Researcher: The target is the Retrotransposon Copia-like N-terminal domain-containing protein from Gossypium stocksii.

Target sequence: MTVKLDEKSFFQWQQHVRLIVEGSKLLGFLDGTLPTPSRFVAAPDGTLTSNPDASMFVQQDKLLVSWLLSTISTSLLSCFTIAKTAYDVWTIVNWLFAASTSTKVSRVRHELHSVQKGEVSV

Starting minibinder sequence: SPRMAMQIIYLDLLEHYEEYAKKHPKEGLLYLTELYESARLAYARGQIDKEVVDAIRRVLERFQ

Co-folded model of the target and the binder:
Amino acid sequence: MTVKLDEKSFFQWQQHVRLIVEGSKLLGFLDGTLPTPSRFVAAPDGTLTSNPDASMFVQQDKLLVSWLLSTISTSLLSCFTIAKTAYDVWTIVNWLFAASTSTKVSRVRHELHSVQKGEVSV
Amino acid sequence: SPRMAMQIIYLDLLEHYEEYAKKHPKEGLLYLTELYESARLAYARGQIDKEVVDAIRRVLERFQ
């Protein structure tokens, strides 16, 4: 991952994440459009058995959480202590950067790049 | 492609955990071990190539 999420990199970070997951079921974990499978399914004899789709869902969701958190700057990680799912992480990021996801994104980035005696953070 | 996305994610996590393990070997080893076990399951399910599992194993071995 070449971009860490901080106040200056939200747009780049979001595009990077979207590019990796777009066009796959993984996007559905982030936006909540992929339904959570039942933990159990009925066998032909009517007994309940573990649903392998649920185990795969949980594993893929856990992977996404780990990945997204690894891309978040340590200064922001405290905002994610309550996050349990990739949907939770994605929702919190979008909430934190609500102004950055609007038409204000270019303005905020411009102001940050021109701040402080010509010093520029990447 | 879902396979390509999964492989990119595993390799990106591997890079992150390797860097972390250089500074925090005990915790980094736990993360690398968990990643390796996750990758073995993903490979068994046909979600990633064996090369990804092997790359993780090689890094893990350096910190054991």

Modeller: Nothing here is measured in a lab: the structures and the effect of each mutation are all computed predictions.

Researcher: The first round changes Ala5 to Ser in the binder's first helix. What happens?

Modeller: The modelled interface improves, and this design becomes the current lead. Ala5 rests against target Ile20, whereas serine forms a hydrogen bond to that residue's backbone. The gain plausibly comes from adding a hydroxyl while keeping the side chain small enough to sit near the target helix.

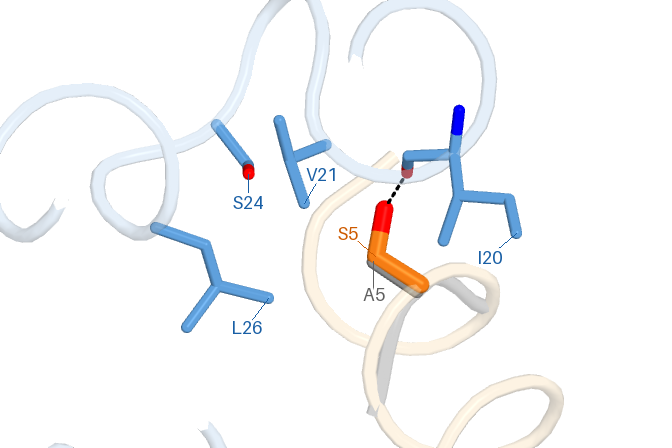
Binder Ala5 to Ser beside target Ile20, Val21, Ser24 and Leu26, with the old side chain gray, the new one orange and target residues blue. The close-ups each come from a single predicted structure, whose polar contacts are dashed; the text goes by what most predictions agree on, which may be fewer bonds.

Researcher: With Ser5 in place, what about Arg45 to Lys in the second helix?

Modeller: Predicted affinity falls, so arginine stays. Both side chains lie against target Met56, but only arginine hydrogen-bonds to target Gln59. Positive charge alone seems insufficient, and the reach and multiple donors of the guanidinium group probably matter.

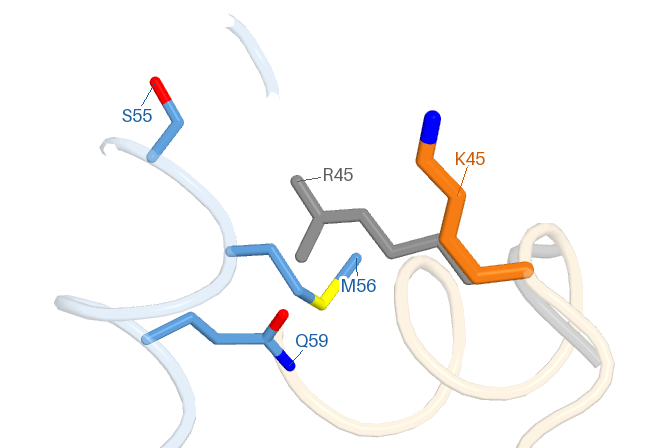
Binder Arg45 to Lys, with target Ser55, Met56 and Gln59.

Researcher: How does Leu13 to Ala fare, in the first helix?

Modeller: It is strongly disfavored by the calculation and is dropped. Leu13 nestles against target Ser66 and Trp67, while the alanine variant cannot be placed reliably on the target. A lone methyl group presumably cannot replace leucine's hydrophobic contact with the tryptophan.

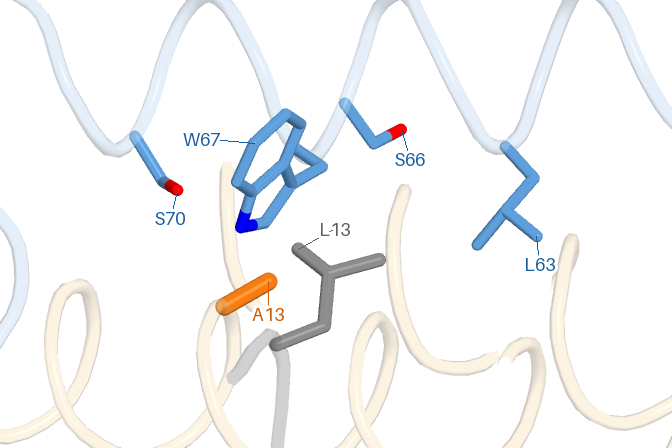
Binder Leu13 to Ala, with target Leu63, Ser66, Trp67 and Ser70.

Researcher: And Ala42 to Lys, in the second helix?

Modeller: Predicted affinity is about the same, and the current lead keeps alanine. Ala42 only grazes target Gln59, and lysine only grazes target Gln60 and Leu63. Contacts shift around binder Pro2, Ser5 and Met6, including loss of the Ser5 hydrogen bond, with no net effect. Position 42 looks peripheral.

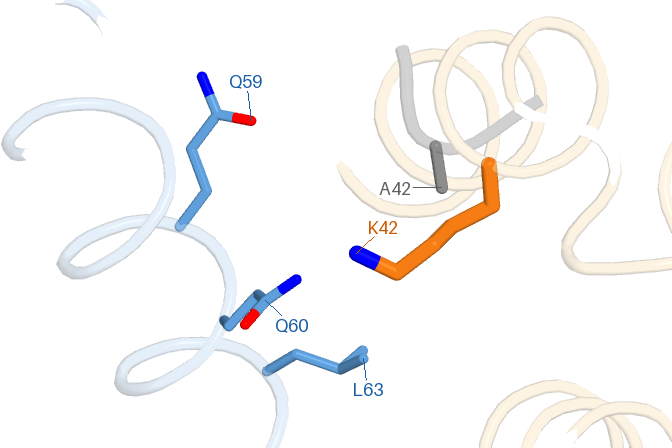
Binder Ala42 to Lys, near target Gln59, Gln60 and Leu63.

Researcher: What does Arg40 to Lys do on that same helix?

Modeller: The calculation favors it, so Lys40 joins Ser5 in the current lead. Neither arginine nor lysine has a lasting contact with the target here. Elsewhere, binder Pro2 moves from target Ser24 to Lys25, binder Ser5 trades its hydrogen bond for packing against target Gly23 and Ser24, and binder Met6 leaves target Leu63. Similar shifts bring no gain in the previous round, so the contacts do not explain this result.

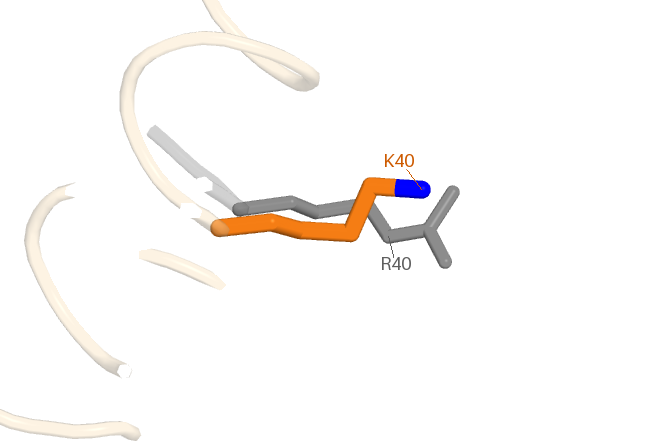
Binder Arg40 to Lys, with no target residue near enough to draw.

Researcher: Back on the first helix, what comes of Tyr17 to Trp?

Modeller: The modelled interface is no better or worse, and tyrosine is retained. Tyr17 just brushes target Ser66, and tryptophan finds no consistent partner, although binder Leu13 picks up target Leu63. The larger ring appears to have little to grip.

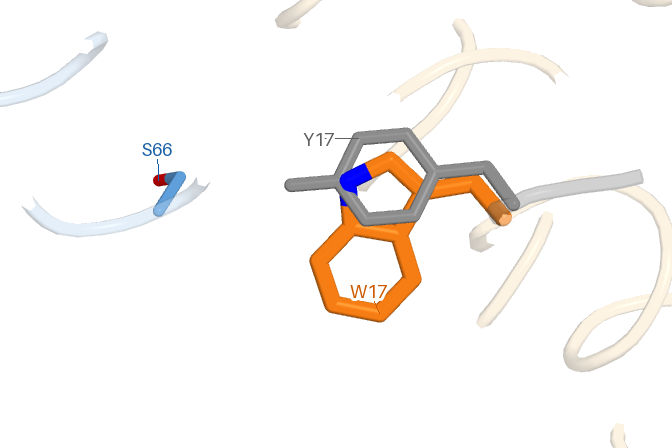
Binder Tyr17 to Trp, alongside target Ser66.

Researcher: What about Arg45 to Phe, in the second helix?

Modeller: By the model, that design is much less likely to bind, and it is set aside. Arginine touches target Met56 and hydrogen-bonds to target Gln59, but with phenylalanine no dependable bound arrangement emerges. An aromatic ring could suit methionine, yet it cannot supply that hydrogen bond. Together with the lysine result, this suggests the link to Gln59 matters.

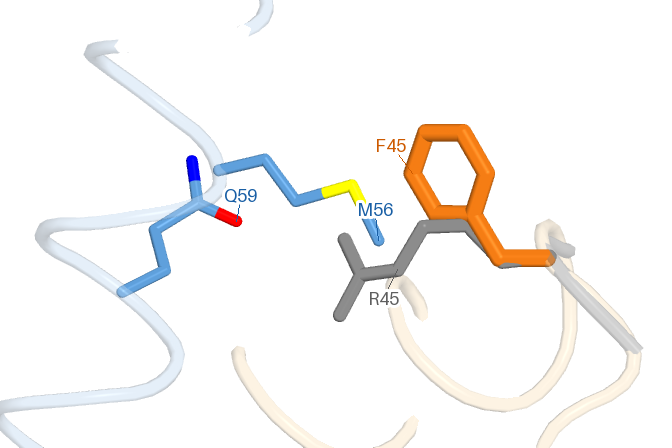
Binder Arg45 to Phe, overlaid on the earlier design's pose, with target Met56 and Gln59.

Researcher: How does the first helix take Tyr10 to Trp?

Modeller: The calculation has no real preference, so Tyr10 stays. Either ring leans on target Leu63. Binder Asp12 gains packing against target Trp67 and binder Arg45 gains a hydrogen bond to target Ser55, while binder Ile8 loses target Ile20. These changes may offset one another.

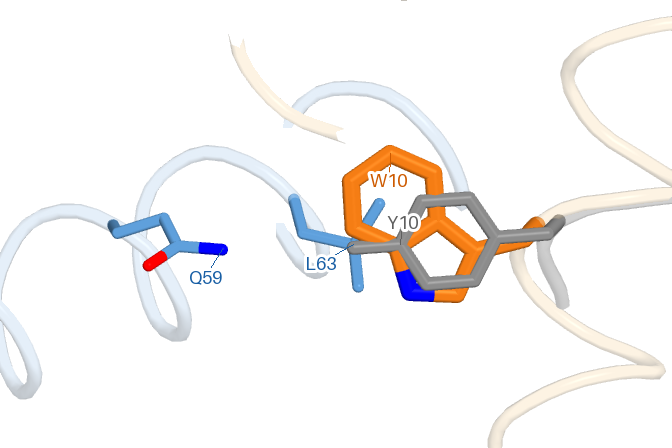
Binder Tyr10 to Trp, with target Gln59 and Leu63.

Researcher: One helical turn earlier, what is the effect of Met6 to Val?

Modeller: The modelled interface deteriorates, and methionine is kept. Met6 reaches target Ser24 and Leu26, whereas valine makes only glancing contact with target Leu26 and Leu63. Binder Pro2 and Ser5 also rearrange, and the Ser5 hydrogen bond returns without rescuing the design. Short, branched valine probably cannot span the distance that flexible methionine covers.

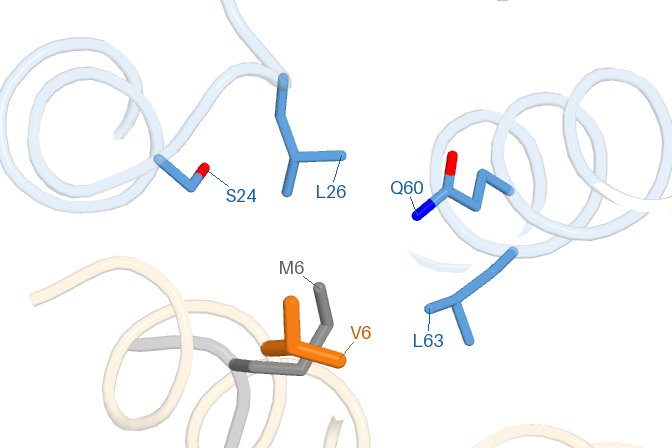
Binder Met6 to Val, among target Ser24, Leu26, Gln60 and Leu63.

Researcher: This round changes Glu34 to Arg in the second helix. What is predicted?

Modeller: The mutation is disfavored by the calculation and is not carried forward. Glu34 forms a salt bridge with target Lys62, while arginine holds no stable contact. Binder Pro2, Ser5 and Met6 shift too, but the simplest reading is that a positive side chain forfeits the attraction to the lysine and may be repelled.

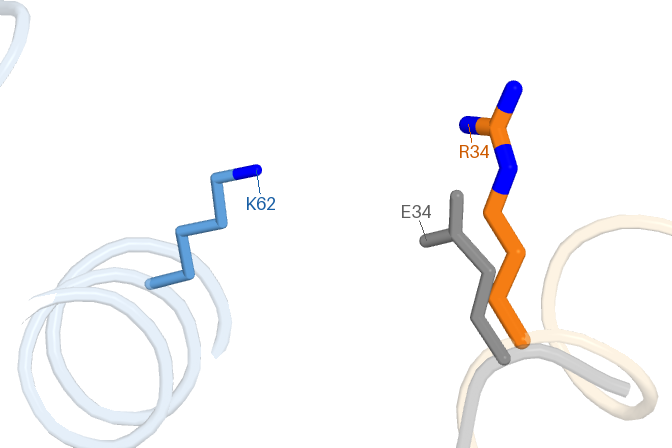
Binder Glu34 to Arg, with target Lys62.

Researcher: What does Leu13 to Ala do now that the current lead carries Lys40?

Modeller: Predicted affinity again falls sharply, so leucine remains. Leu13 still sits against target Ser66 and Trp67 in the current lead, and the alanine variant again has no trustworthy placement. Seeing this in both backgrounds supports the idea that Leu13 is an anchor.

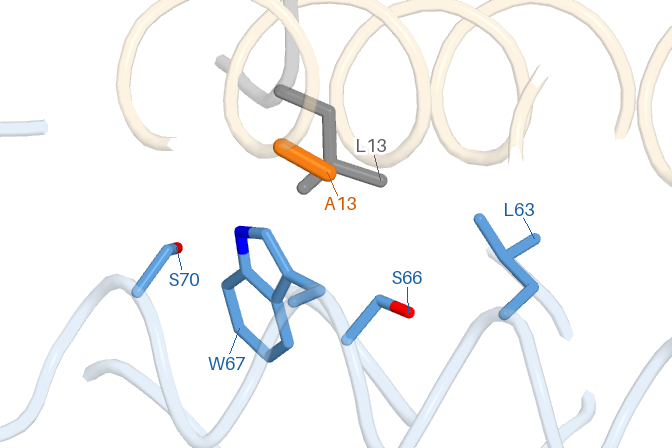
Binder Leu13 to Ala, beside target Leu63, Ser66, Trp67 and Ser70.

Researcher: And His16 to Tyr, further along the first helix?

Modeller: By the model, binding is about equally likely, and histidine stays. Both rings rest on target Ser70. Tyrosine's extra length and hydroxyl find no new partner, which may be why the two are interchangeable.

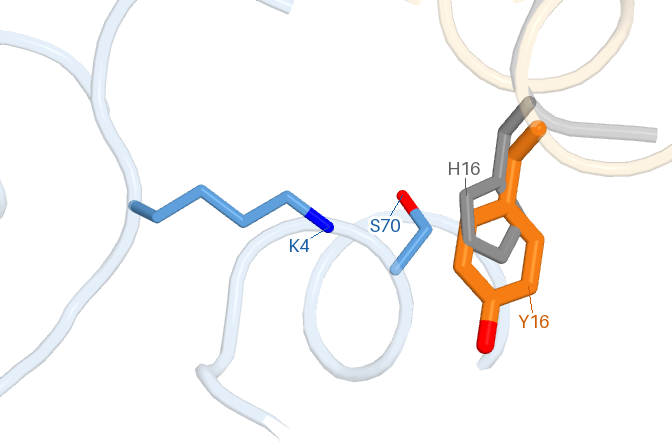
Binder His16 to Tyr, with target Lys4 and Ser70.

Researcher: What happens with Ile9 to Leu in that helix?

Modeller: The modelled interface deteriorates greatly, and the current lead is unchanged. Ile9 touches target Ile20, Leu63 and Trp67 together, while leucine keeps Ile20 and Trp67 but misses Leu63. The two side chains are hydrophobic isomers that branch at different carbons, so this site appears to select for shape.

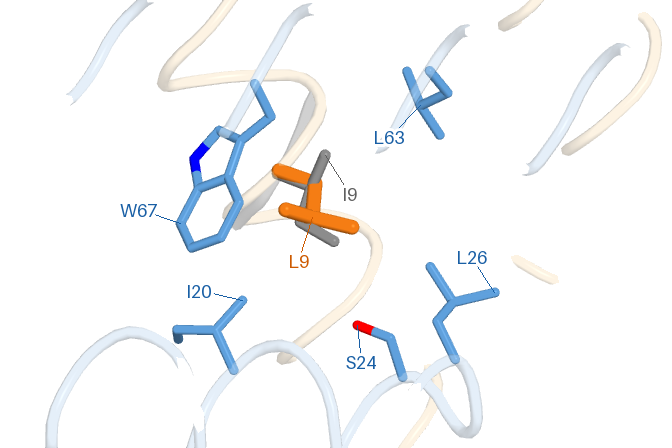
Binder Ile9 to Leu, among target Ile20, Ser24, Leu26, Leu63 and Trp67.

Researcher: Next door, how does Ile8 to Tyr turn out?

Modeller: Predicted affinity rises, and Tyr8 enters the current lead alongside Ser5 and Lys40. Both side chains contact target Ile20. Binder Asp12 meanwhile settles against target Met1 and Trp67 and gives up a hydrogen bond to target Thr2. The broad ring may cover Ile20 better or help seat Asp12, though these effects cannot be separated.

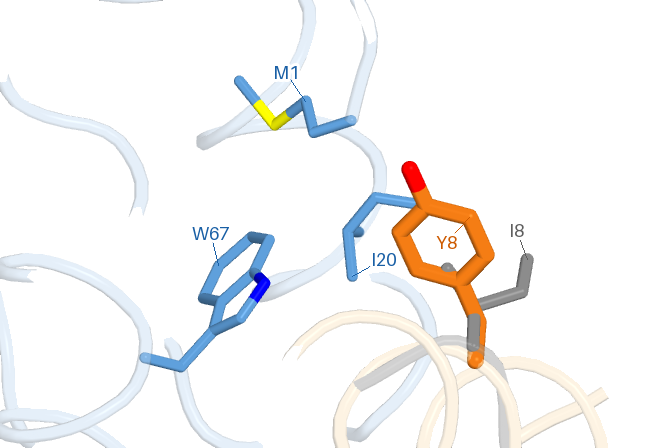
Binder Ile8 to Tyr, with target Met1, Ile20 and Trp67.

Researcher: On that background, what about Leu41 to Phe in the second helix?

Modeller: Predicted affinity holds roughly level, so leucine is kept. Each side chain lies along target Gln59. The ring adds no partner, suggesting that leucine already covers what is available.

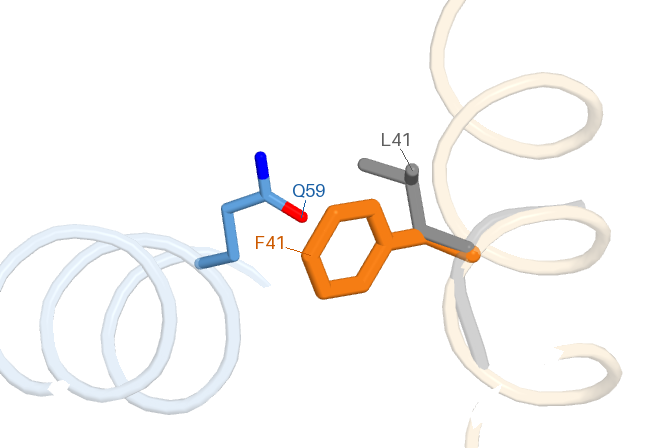
Binder Leu41 to Phe, beside target Gln59.

Researcher: What follows from Pro2 to Met, at the start of the first helix?

Modeller: It is neither favored nor disfavored by the calculation, and proline stays. Pro2 touches target Lys25, while methionine spreads across target Ser24, Lys25 and Leu26. Binder Ser5 and Arg45 gain hydrogen bonds to the target's Ile20 backbone and Ser55, respectively. However, Ser5 loses target Gly23 and Ser24, and binder Met6 loses target Leu26, so the contacts seem mainly redistributed.

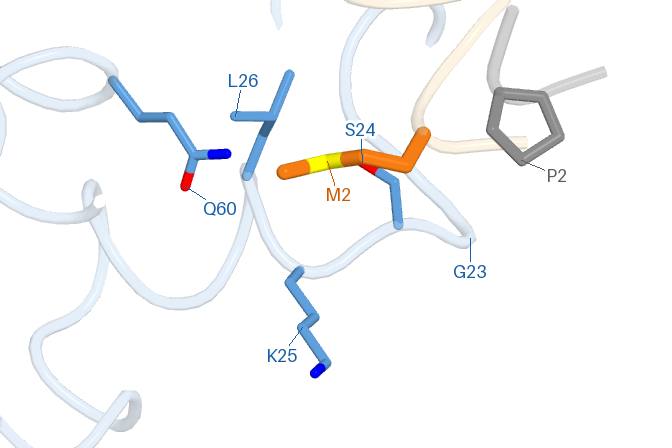
Binder Pro2 to Met, with target Gly23, Ser24, Lys25, Leu26 and Gln60.

Researcher: And Tyr8 to Glu, in the same helix?

Modeller: The design is less likely to bind, by the model, so tyrosine remains. Glutamate still touches target Ile20, but binder Asp12 loses its packing against target Trp67. A carboxylate is probably a poorer neighbor for hydrophobic Ile20 than a ring, and it may also repel Asp12, one turn away.

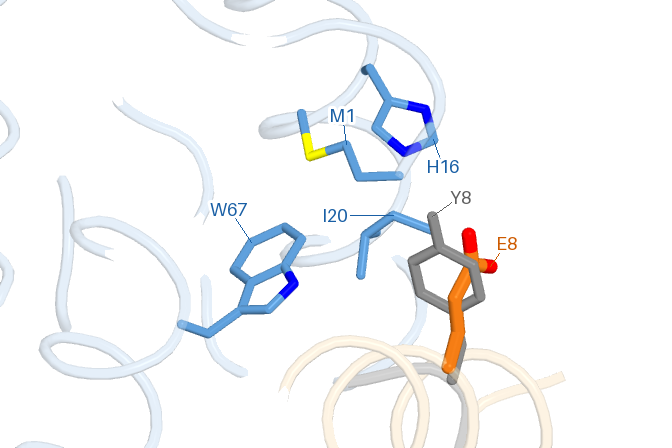
Binder Tyr8 to Glu, with the target's Met1, His16, Ile20 and Trp67.

Researcher: Which design comes out best overall?

Modeller: The one combining Ala5 to Ser, Arg40 to Lys and Ile8 to Tyr. The calculation favors it by a wide margin over the start, and its interface is predicted with confidence.

Final sequence: SPRMSMQYIYLDLLEHYEEYAKKHPKEGLLYLTELYESAKLAYARGQIDKEVVDAIRRVLERFQ

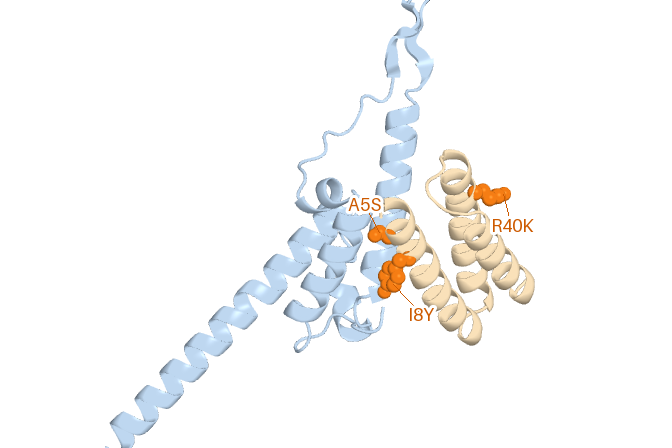
The whole final complex, with the target pale blue, the binder pale orange and the side chains that differ from the start as orange spheres.

Researcher: So what does this target want from a binder?

Modeller: The predictions favor a first helix fitted closely to the target's hydrophobic Ile20, Leu26, Leu63 and Trp67. On the binder, that means isoleucine's shape at position 9, leucine's bulk at 13 and methionine's reach at 6. Tyrosine is preferred at 8 and serine at 5, although the serine's hydrogen bond comes and goes. Binder Asp12 adds hydrogen bonds to target Trp67 and the Met1 backbone, but no mutation tests it directly.

On the second helix, the predictions favor Glu34 opposite target Lys62 and Arg45 against target Met56 and Gln59, plus Lys40 for reasons that remain unclear. Binder positions 2, 10, 16, 17, 41 and 42 each accept the larger residue tried without a computed benefit. The changes to avoid, by the model, are shortening the side chains at 6 or 13, moving the branch at 9, putting a negative charge at 8, reversing the charge at 34, and replacing Arg45 with lysine or, especially, phenylalanine.